The binder covers a mixed surface on pyridoxamine 5'-phosphate oxidase from Gammaproteobacteria: an N-terminal helix, neighbouring strands with exposed backbone, and a stretch of loop and helix bearing several charged side chains. All structures and binding outcomes here come from computation, not experiment.

Target sequence: MQNDPIAKFHLWWSEVKEKGNLKHPGAVCVSTVAEDGFPSARFVDLKSAAPEGFIFCTWFDSQKGKEINHNNKVALTFWWEALGYQVRIAGHARPVSEQQSEEYWSSRSREAQLATLCFQQSQPLVSESAMLGKFQQAQAEAQGQPIKKPPRWGGMLVVPQSIEFLTFRDNRLHLRELYDQRDQTWHRQLLQP

Starting minibinder, 94 residues: GRSRDEEEAAFERFERRLADLERDSKGEFPSSEVASILGDYLNALLDDDDFGGSRPSPEAKAKARILRRLIIKEADASPQELLREAKALAERLR

Folding the sequences together gives this model.
């Protein structure tokens, strides 16, 4: 029980939300590997952290979605500077069920749903003014109607193989707690800074 | 920010996850299952999708503080005690 990194993650995540004065405490950098071996990374919005893993939502046809489909090994990194916390996760990504994706969609704000629908993430954009015009047209066309989830949008579950908690300290003697999953059991060890 | 309907959906998911855990677990589950249900609902109260600029309401912030107090108790409470407290909290927030 005390050796459960998911429980520890929620202690830290809730503390950051209360005390961290951060606008987006769920912001997490997801790193993926391109087909040619180059790393790629961008911030996404964490939606869930549970014993089964960590969930964010994305277009499956985005750069990150295509890269995960080819190589499902990913890293997640949280940086909560206000409290001196970093969390590093390595694991394997896979889509969640359609039902779970529908649940994430239905809880999503209408403006976020519209922005998702209007744009094909990672595709070229002609101009910034075209972006504003396209969004305004989509708002007008939707006029109070329910916005249906696109088939190629959904939740992505990262099943953790390891989770590291780092506590930064002014004297540079940073505490690093690595949790590795072996035989479905978490094993904790300390690492040198 | 979130509409009233969106906030109600988040609460209903929170309630459903608590009920499902109790029904499906046969009384054996780690405290992190309950912490996860509490923490994900806490996040839903405060989050603005895809880094939007909306601020949570004072009511949402107050609920988040209460949820965090239960998450902290996870270290000292049995999983069954934590689930019972989370269900009692859900009734108060209804």
């Amino acid at each position: 029980m005390q050796n459960d990194p998911i429980a520890k993650f929620h202690l830290w995540w809730s503390e950051v939300k209360e005390k961290g004065n951060l606008k987006h405490p769920g912001a997490v950098c997801v790193s993926t590997v391109a087909e040619d071996g180059f790393p790629s990374a961008r911030f996404v919005d964490l939606k869930s952290a549970a014993p089964e893993g960590f969930i964010f939502c994305t277009w499956f046809d985005s750069q990150k979605g295509k890269e995960i489909n080819h190589n499902n090994k990913v890293a997640l990194t949280f940086w909560w500077e206000a409290l001196g916390y970093q969390v590093r996760i390595a694991g394997h990504a896979r889509p969640v069920s359609e039902q779970q994706s529908e649940e994430y969609w239905s809880s999503r704000s209408r403006e976020a749903q519209l922005a998702t629908l209007c744009f094909q993430q990672s595709q070229p954009l002609v101009s910034e003014s075209a972006m504003l015009g396209k969004f305004q047209q989509a708002q007008a066309e939707a006029q109070g109607q329910p916005i249906k989830k696109p088939p190629r949008w959904g939740g992505m579950l990262v099943v953790p193989q390891s989770i590291e908690f780092l506590t930064f300290r002014d004297n540079r003697l940073h505490l690093r707690e690595l949790y590795d999953q072996r035989d479905q059991t978490w094993h904790r060890q300390l690492l040198q800074p | 920010g979130r509409s009233r309907d969106e906030e109600e959906a988040a609460f209903e998911r929170f309630e459903r996850r608590l009920a499902d855990l109790e029904r499906d677990s046969k009384g054996e589950f780690p405290s992190s299952e309950v912490a996860s249900i509490l923490g994900d609902y806490l996040n839903a109260l405060l989050d603005d999708d895809d880094f939007g600029g909306s601020r949570p309401s004072p009511e949402a912030k107050a609920k988040a503080r209460i949820l965090r107090r239960l998450i902290i108790k996870e270290a000292d409470a049995s999983p069954q005690e934590l689930l019972r407290e989370a269900k009692a909290l859900a009734e108060r927030l209804r």

At the start, the binder's helix 2 lies along the target's N-terminal helix and residues S48 to P51, while helix 3 meets target H10 to E18. An acidic binder loop between them rests F51 against target H24, A27, F43, V44 and D45. Each mutant is made from, and compared with, the best design so far, called the reference.

## Mutant 1: S36T/F51Y

With S36T/F51Y, the binder is predicted to bind far less tightly. In the reference, binder S36 hydrogen-bonds to the backbone of target A49, and binder F51 touches five residues. The mutations add only a methyl and a hydroxyl, yet no reliable docked arrangement emerges, and neither can be singled out.

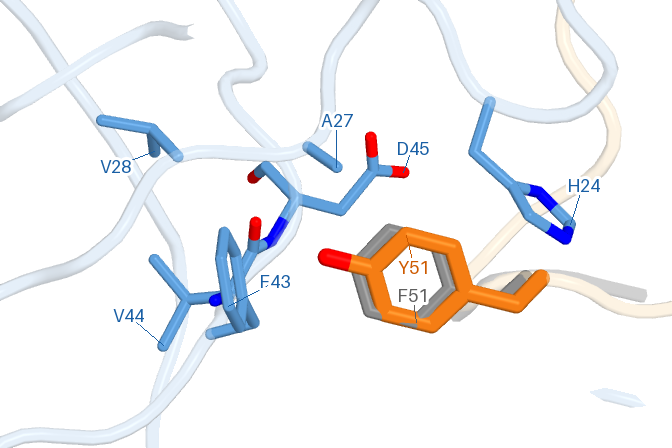
F51Y beside target H24, A27, F43, V44 and D45, with the old side chain gray, the new one orange and target residues blue. In every panel, a dashed line is a polar contact in that particular model; the text counts only contacts that most of the models share.

## Mutant 2: F51W

When F51W is introduced, the modelled complex is weaker. Of the phenylalanine's five partners, tryptophan keeps only target H24. The binder shifts, and its E6 loses contact with target S109 and R110. The larger ring probably fits this site poorly.

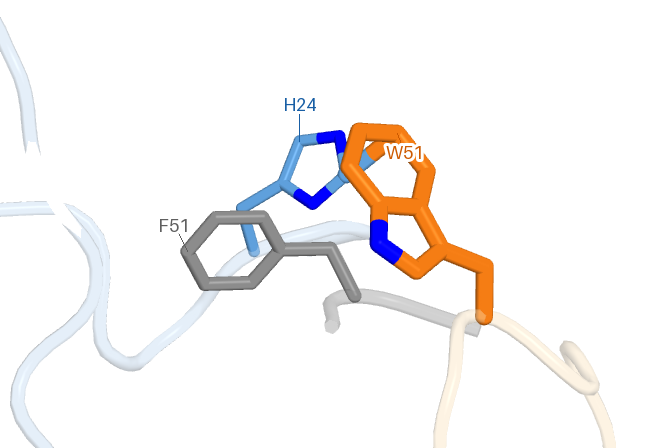
F51W near target H24, with the old binder overlaid on the new pose.

## Mutant 3: R13F/R68Q

With R13F/R68Q applied, binding is expected to fall sharply. On helix 1, the new phenylalanine leans against target E103. On helix 3, glutamine still touches target E18 but loses the arginine's salt bridge to it and hydrogen bond to target S14. Helix 2 also loses hydrogen bonds, and the two mutations' effects cannot be separated.

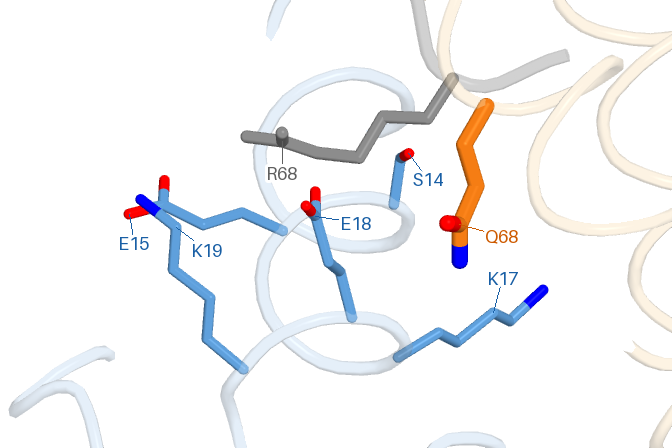
R68Q with target S14, E15, E18 and K19.

## Mutant 4: R68T

With R68T, the binder is predicted to bind more tightly. Threonine simply rests against target S14, giving up the salt bridge to target E18 but also removing a positive charge near target K19. Binder P30 and S32 gain contact with target P51, while binder S36 loses its backbone bond. Charge relief or this resettling may explain the gain. R68T joins the reference.

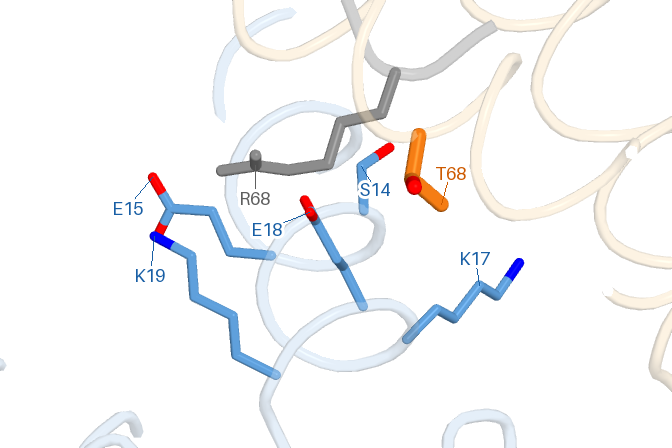
R68T with target S14, E15, E18 and K19.

## Mutant 5: E33K/F51H

When E33K/F51H is introduced, the computed complex is much weaker. Binder residue 33 touches target P51 with either charge. Histidine hydrogen-bonds to target H24 but loses the phenylalanine's other partners. That lost packing is a plausible cause, though the charge reversal may contribute.

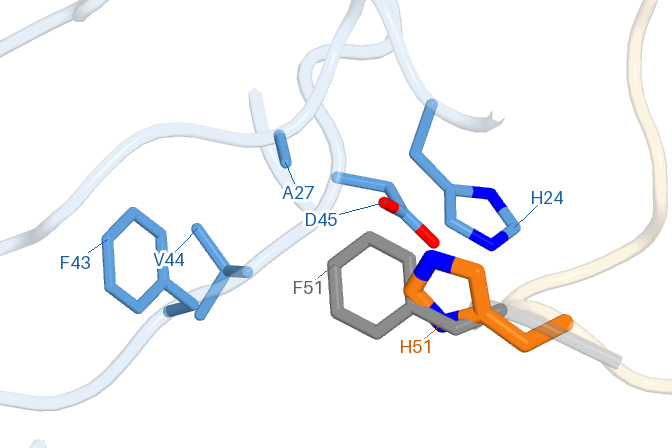
F51H with target H24, A27, F43, V44 and D45.

## Mutant 6: D40L

With D40L applied, predicted binding is greatly reduced. Binder D40, on helix 2, hydrogen-bonds to target S48, which leucine's side chain cannot do. The mutant has no dependable placement on the target, suggesting that this spot needs a polar partner.

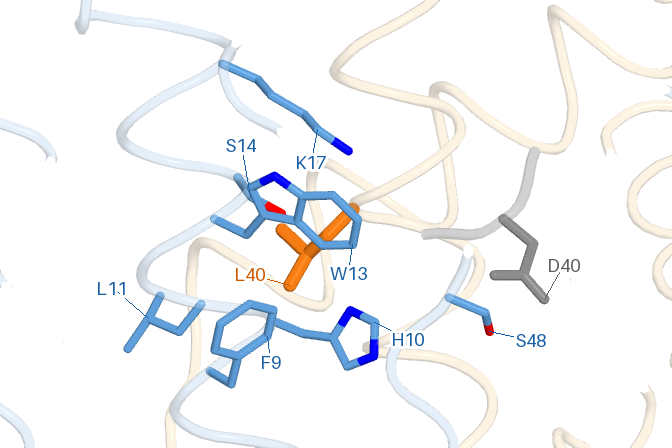
D40L overlaid on the earlier pose, near target H10, W13, K17 and S48.

## Mutant 7: P30Q/I72E

With P30Q/I72E, the binder is expected to bind far less tightly. Replacing the loop proline removes its contact with target P51. On helix 3, I72 lies against target L11, S14, E15 and E18, whereas glutamate loses that packing and brings a like charge near target E18. Either change could be costly.

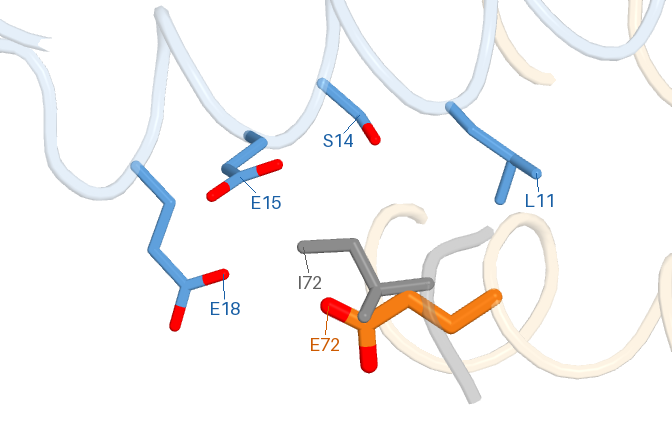
I72E with target L11, S14, E15 and E18.

## Mutant 8: N43F

When N43F is introduced, the predicted complex is weaker. Binder N43, on helix 2, touches target W13 and hydrogen-bonds to the backbone of target K47. Phenylalanine reaches target H10, W13 and L46 to S48, but forfeits that bond, and binder P30 and S32 lose contacts. Touching more residues apparently does not compensate.

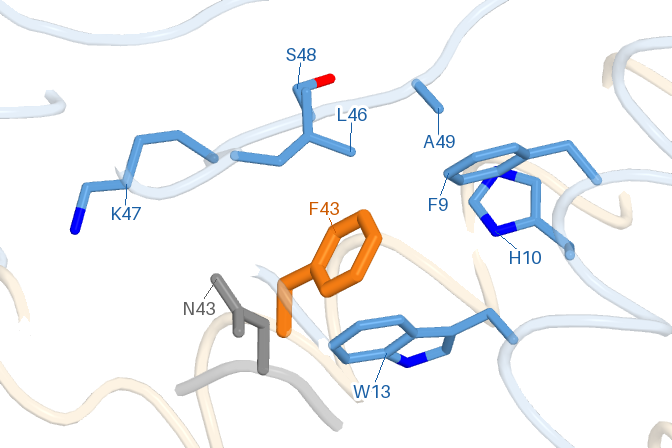
N43F with target H10, W13, L46, K47 and S48.

## Mutant 9: E6A/T68R

With E6A/T68R applied, modelled binding drops steeply. Alanine removes helix 1's light contact at position 6 with target R108 to R110. The restored arginine regains its bonds to target S14 and E18, but the binder shifts, and its P30 and S32 leave target P51. This fits the earlier preference for threonine, although E6A may share the cost.

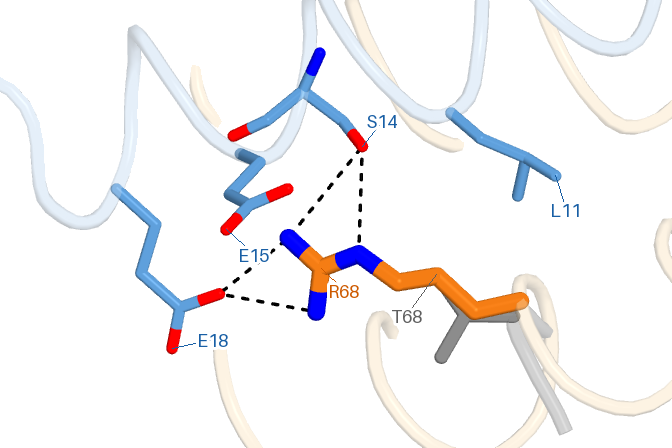
T68R near target L11, S14 and E18, with the old binder overlaid on the new pose.

## Mutant 10: S31E/D40P

With S31E/D40P, the binder is predicted to bind much less tightly, and its position becomes uncertain. Binder S31 sits near target D4, which might repel glutamate. Proline cannot make the aspartate's hydrogen bond to target S48 and may distort helix 2. Neither explanation is tested alone.

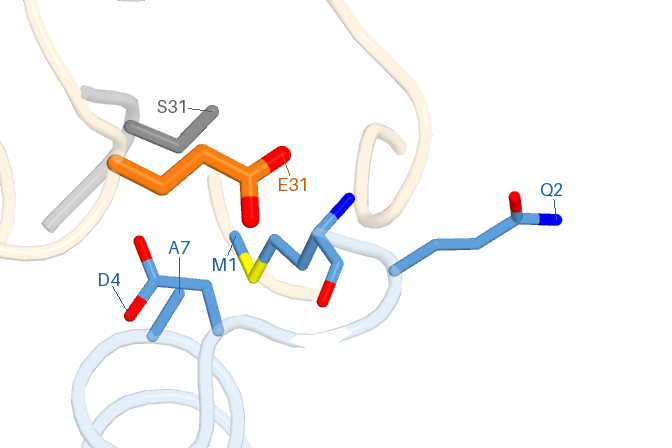
S31E overlaid on the earlier pose, near target M1, D4 and A7.

## Mutant 11: G39D/L42I

When G39D/L42I is introduced, the modelled complex is tighter. Glycine on helix 2 hardly reaches the target, but aspartate hydrogen-bonds to target H10, lies against target W13 and forms a salt bridge with target K17. Isoleucine touches that lysine less than leucine does, and binder R65 gains a salt bridge to target E18. The aspartate's chemistry suits the site, but the gain belongs to the pair, and both join the reference.

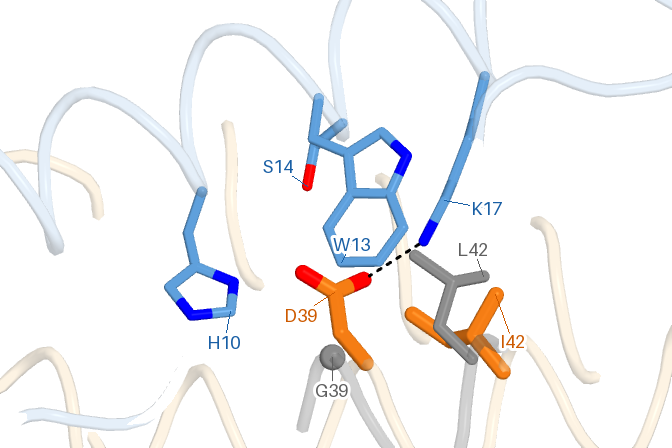
G39D/L42I with target H10, W13, S14 and K17.

## Mutant 12: F51Y

With F51Y applied, predicted binding is maintained. Tyrosine keeps most of the ring's packing, losing target F43 but hydrogen-bonding to the backbone of target V44 and D45. This casts suspicion on S36T in the first mutant, although the reference has since changed. Binder F51 stays.

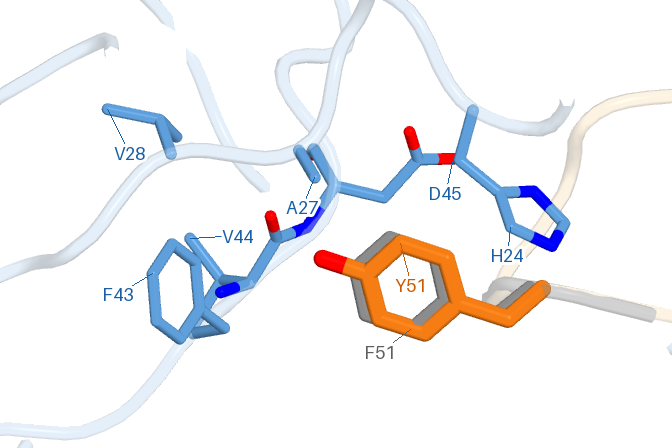
F51Y with target H24, A27, F43, V44 and D45.

## Mutant 13: N43V/F51Q

With N43V/F51Q, the binder is expected to bind less tightly. Valine still touches target W13 but loses the hydrogen bond that asparagine now makes to target K17. Glutamine leaves the phenylalanine's site and only grazes target A115, while binder D49 and D50 lose contacts with target R108. The ring may help position the loop, though N43V clouds the comparison.

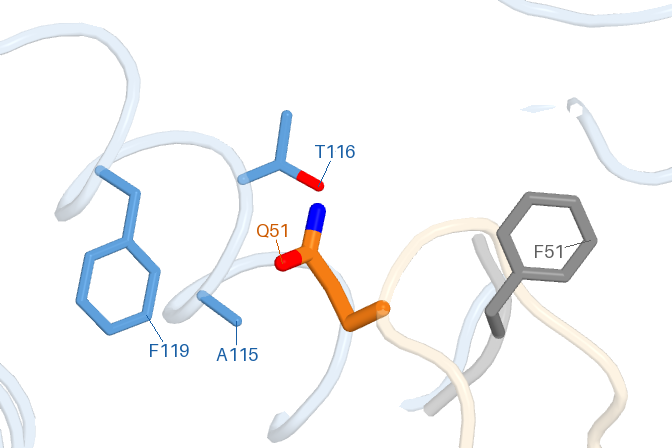
F51Q near target A115, T116 and F119, with the old binder overlaid on the new pose.

## Mutant 14: G1H

When G1H is introduced, the computed complex is about as tight as before. Histidine hydrogen-bonds to target E111, which glycine only brushes. A bond at a presumably mobile chain end may be worth little, and the reference is unchanged.

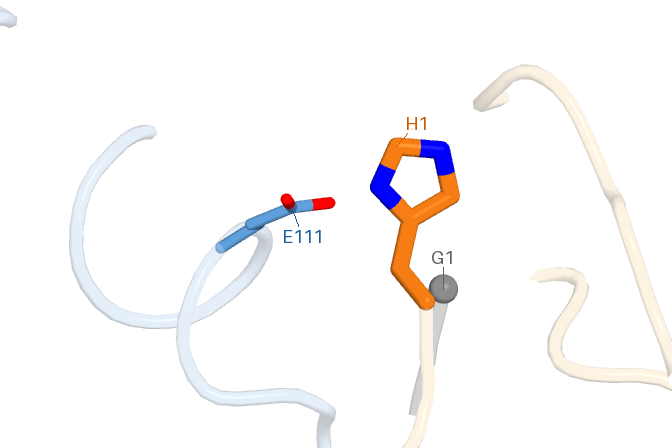
G1H beside target E111.

## Mutant 15: G53D/I71V

With G53D/I71V applied, binding is expected to hold steady. The loop aspartate turns a faint contact with target K23 into a salt bridge. On helix 3, valine keeps the contact with target S14 and adds target H10. These additions bring no clear benefit, and neither mutation is kept.

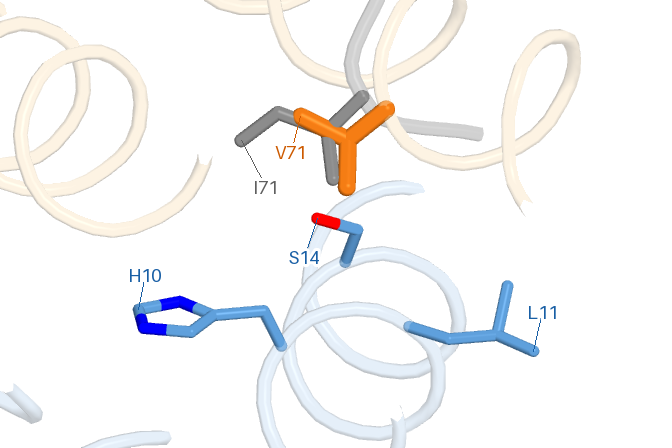
I71V with target H10, L11 and S14.

## Mutant 16: D49E

With D49E, the binder is predicted to bind about as tightly. This loop residue still touches target R108 and bonds to the backbone of target S109. It loses both a salt bridge to target K47 and a like-charge encounter with target D45, which may cancel out. Binder D49 stays.

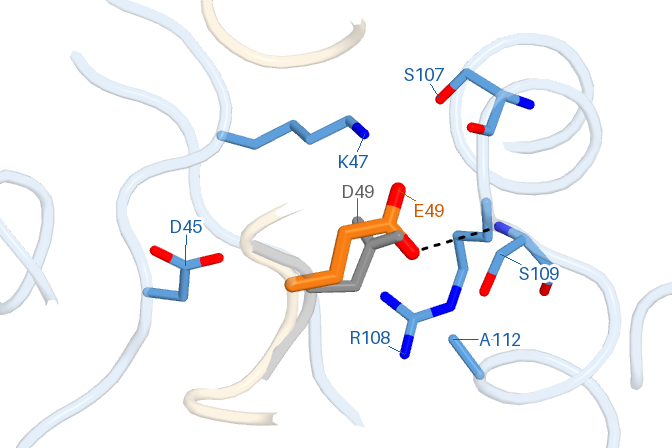
D49E with target D45, K47, R108 and S109.

## Mutant 17: S36N

When S36N is introduced, modelled binding is essentially no different. Asparagine keeps the serine's current hydrogen bond to target S48, adds one to the backbone of target A49 and touches target A50. The contacts do not explain the lack of gain, and serine is retained.

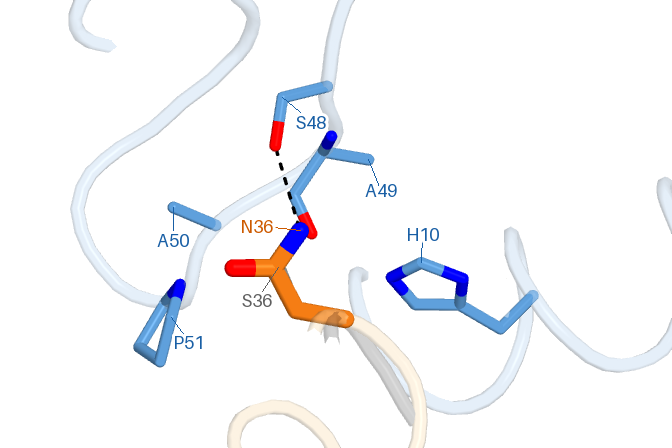
S36N with target S48, A49 and A50.

## Mutant 18: D47T

With D47T applied, predicted binding is maintained. Aspartate only skims target S109, and threonine only skims target K23, so this loop position probably contributes little. The reference is unchanged.

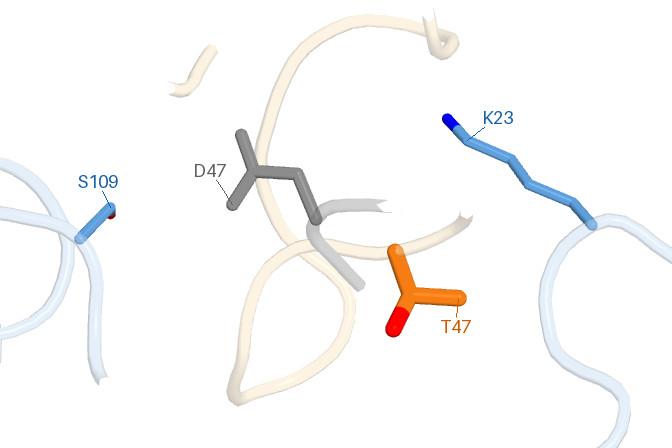
D47T with target K23 and S109.

## The final design

The best design overall carries G39D/L42I/R68T. It is predicted to bind better than the start, with a confidently modelled interface.

Final sequence: GRSRDEEEAAFERFERRLADLERDSKGEFPSSEVASILDDYINALLDDDDFGGSRPSPEAKAKARILTRLIIKEADASPQELLREAKALAERLR

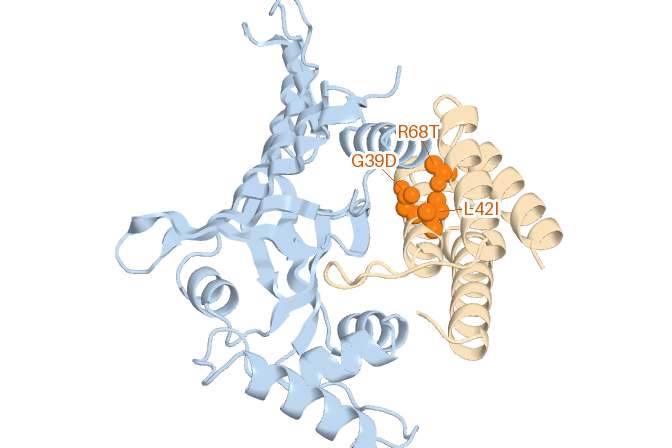
The whole final complex, with the target pale blue, the binder pale orange and side chains changed from the start as orange spheres.

## What this target wants

The predictions favor a polar face on binder helix 2: aspartate at 39 (tested only alongside I42) for target H10 and K17, aspartate at 40 and serine or asparagine at 36 for target S48, and asparagine at 43 for target W13 and K17. In the following loop, they favor phenylalanine or tyrosine at 51, while acidic residues at 49 and 50 engage target R108. On helix 3, compact threonine is preferred to arginine at 68, and I72 supplies nonpolar packing against the target's N-terminal helix.

The predictions argue against tryptophan at binder position 51 and against trading hydrogen bonds at 40 or 43 for hydrophobic bulk. Histidine or glutamine at 51, proline at 40 and glutamate at 72 also look risky, though each appears only in a double mutant. Extra polar contacts at peripheral positions such as 1 and 53 bring no clear predicted gain.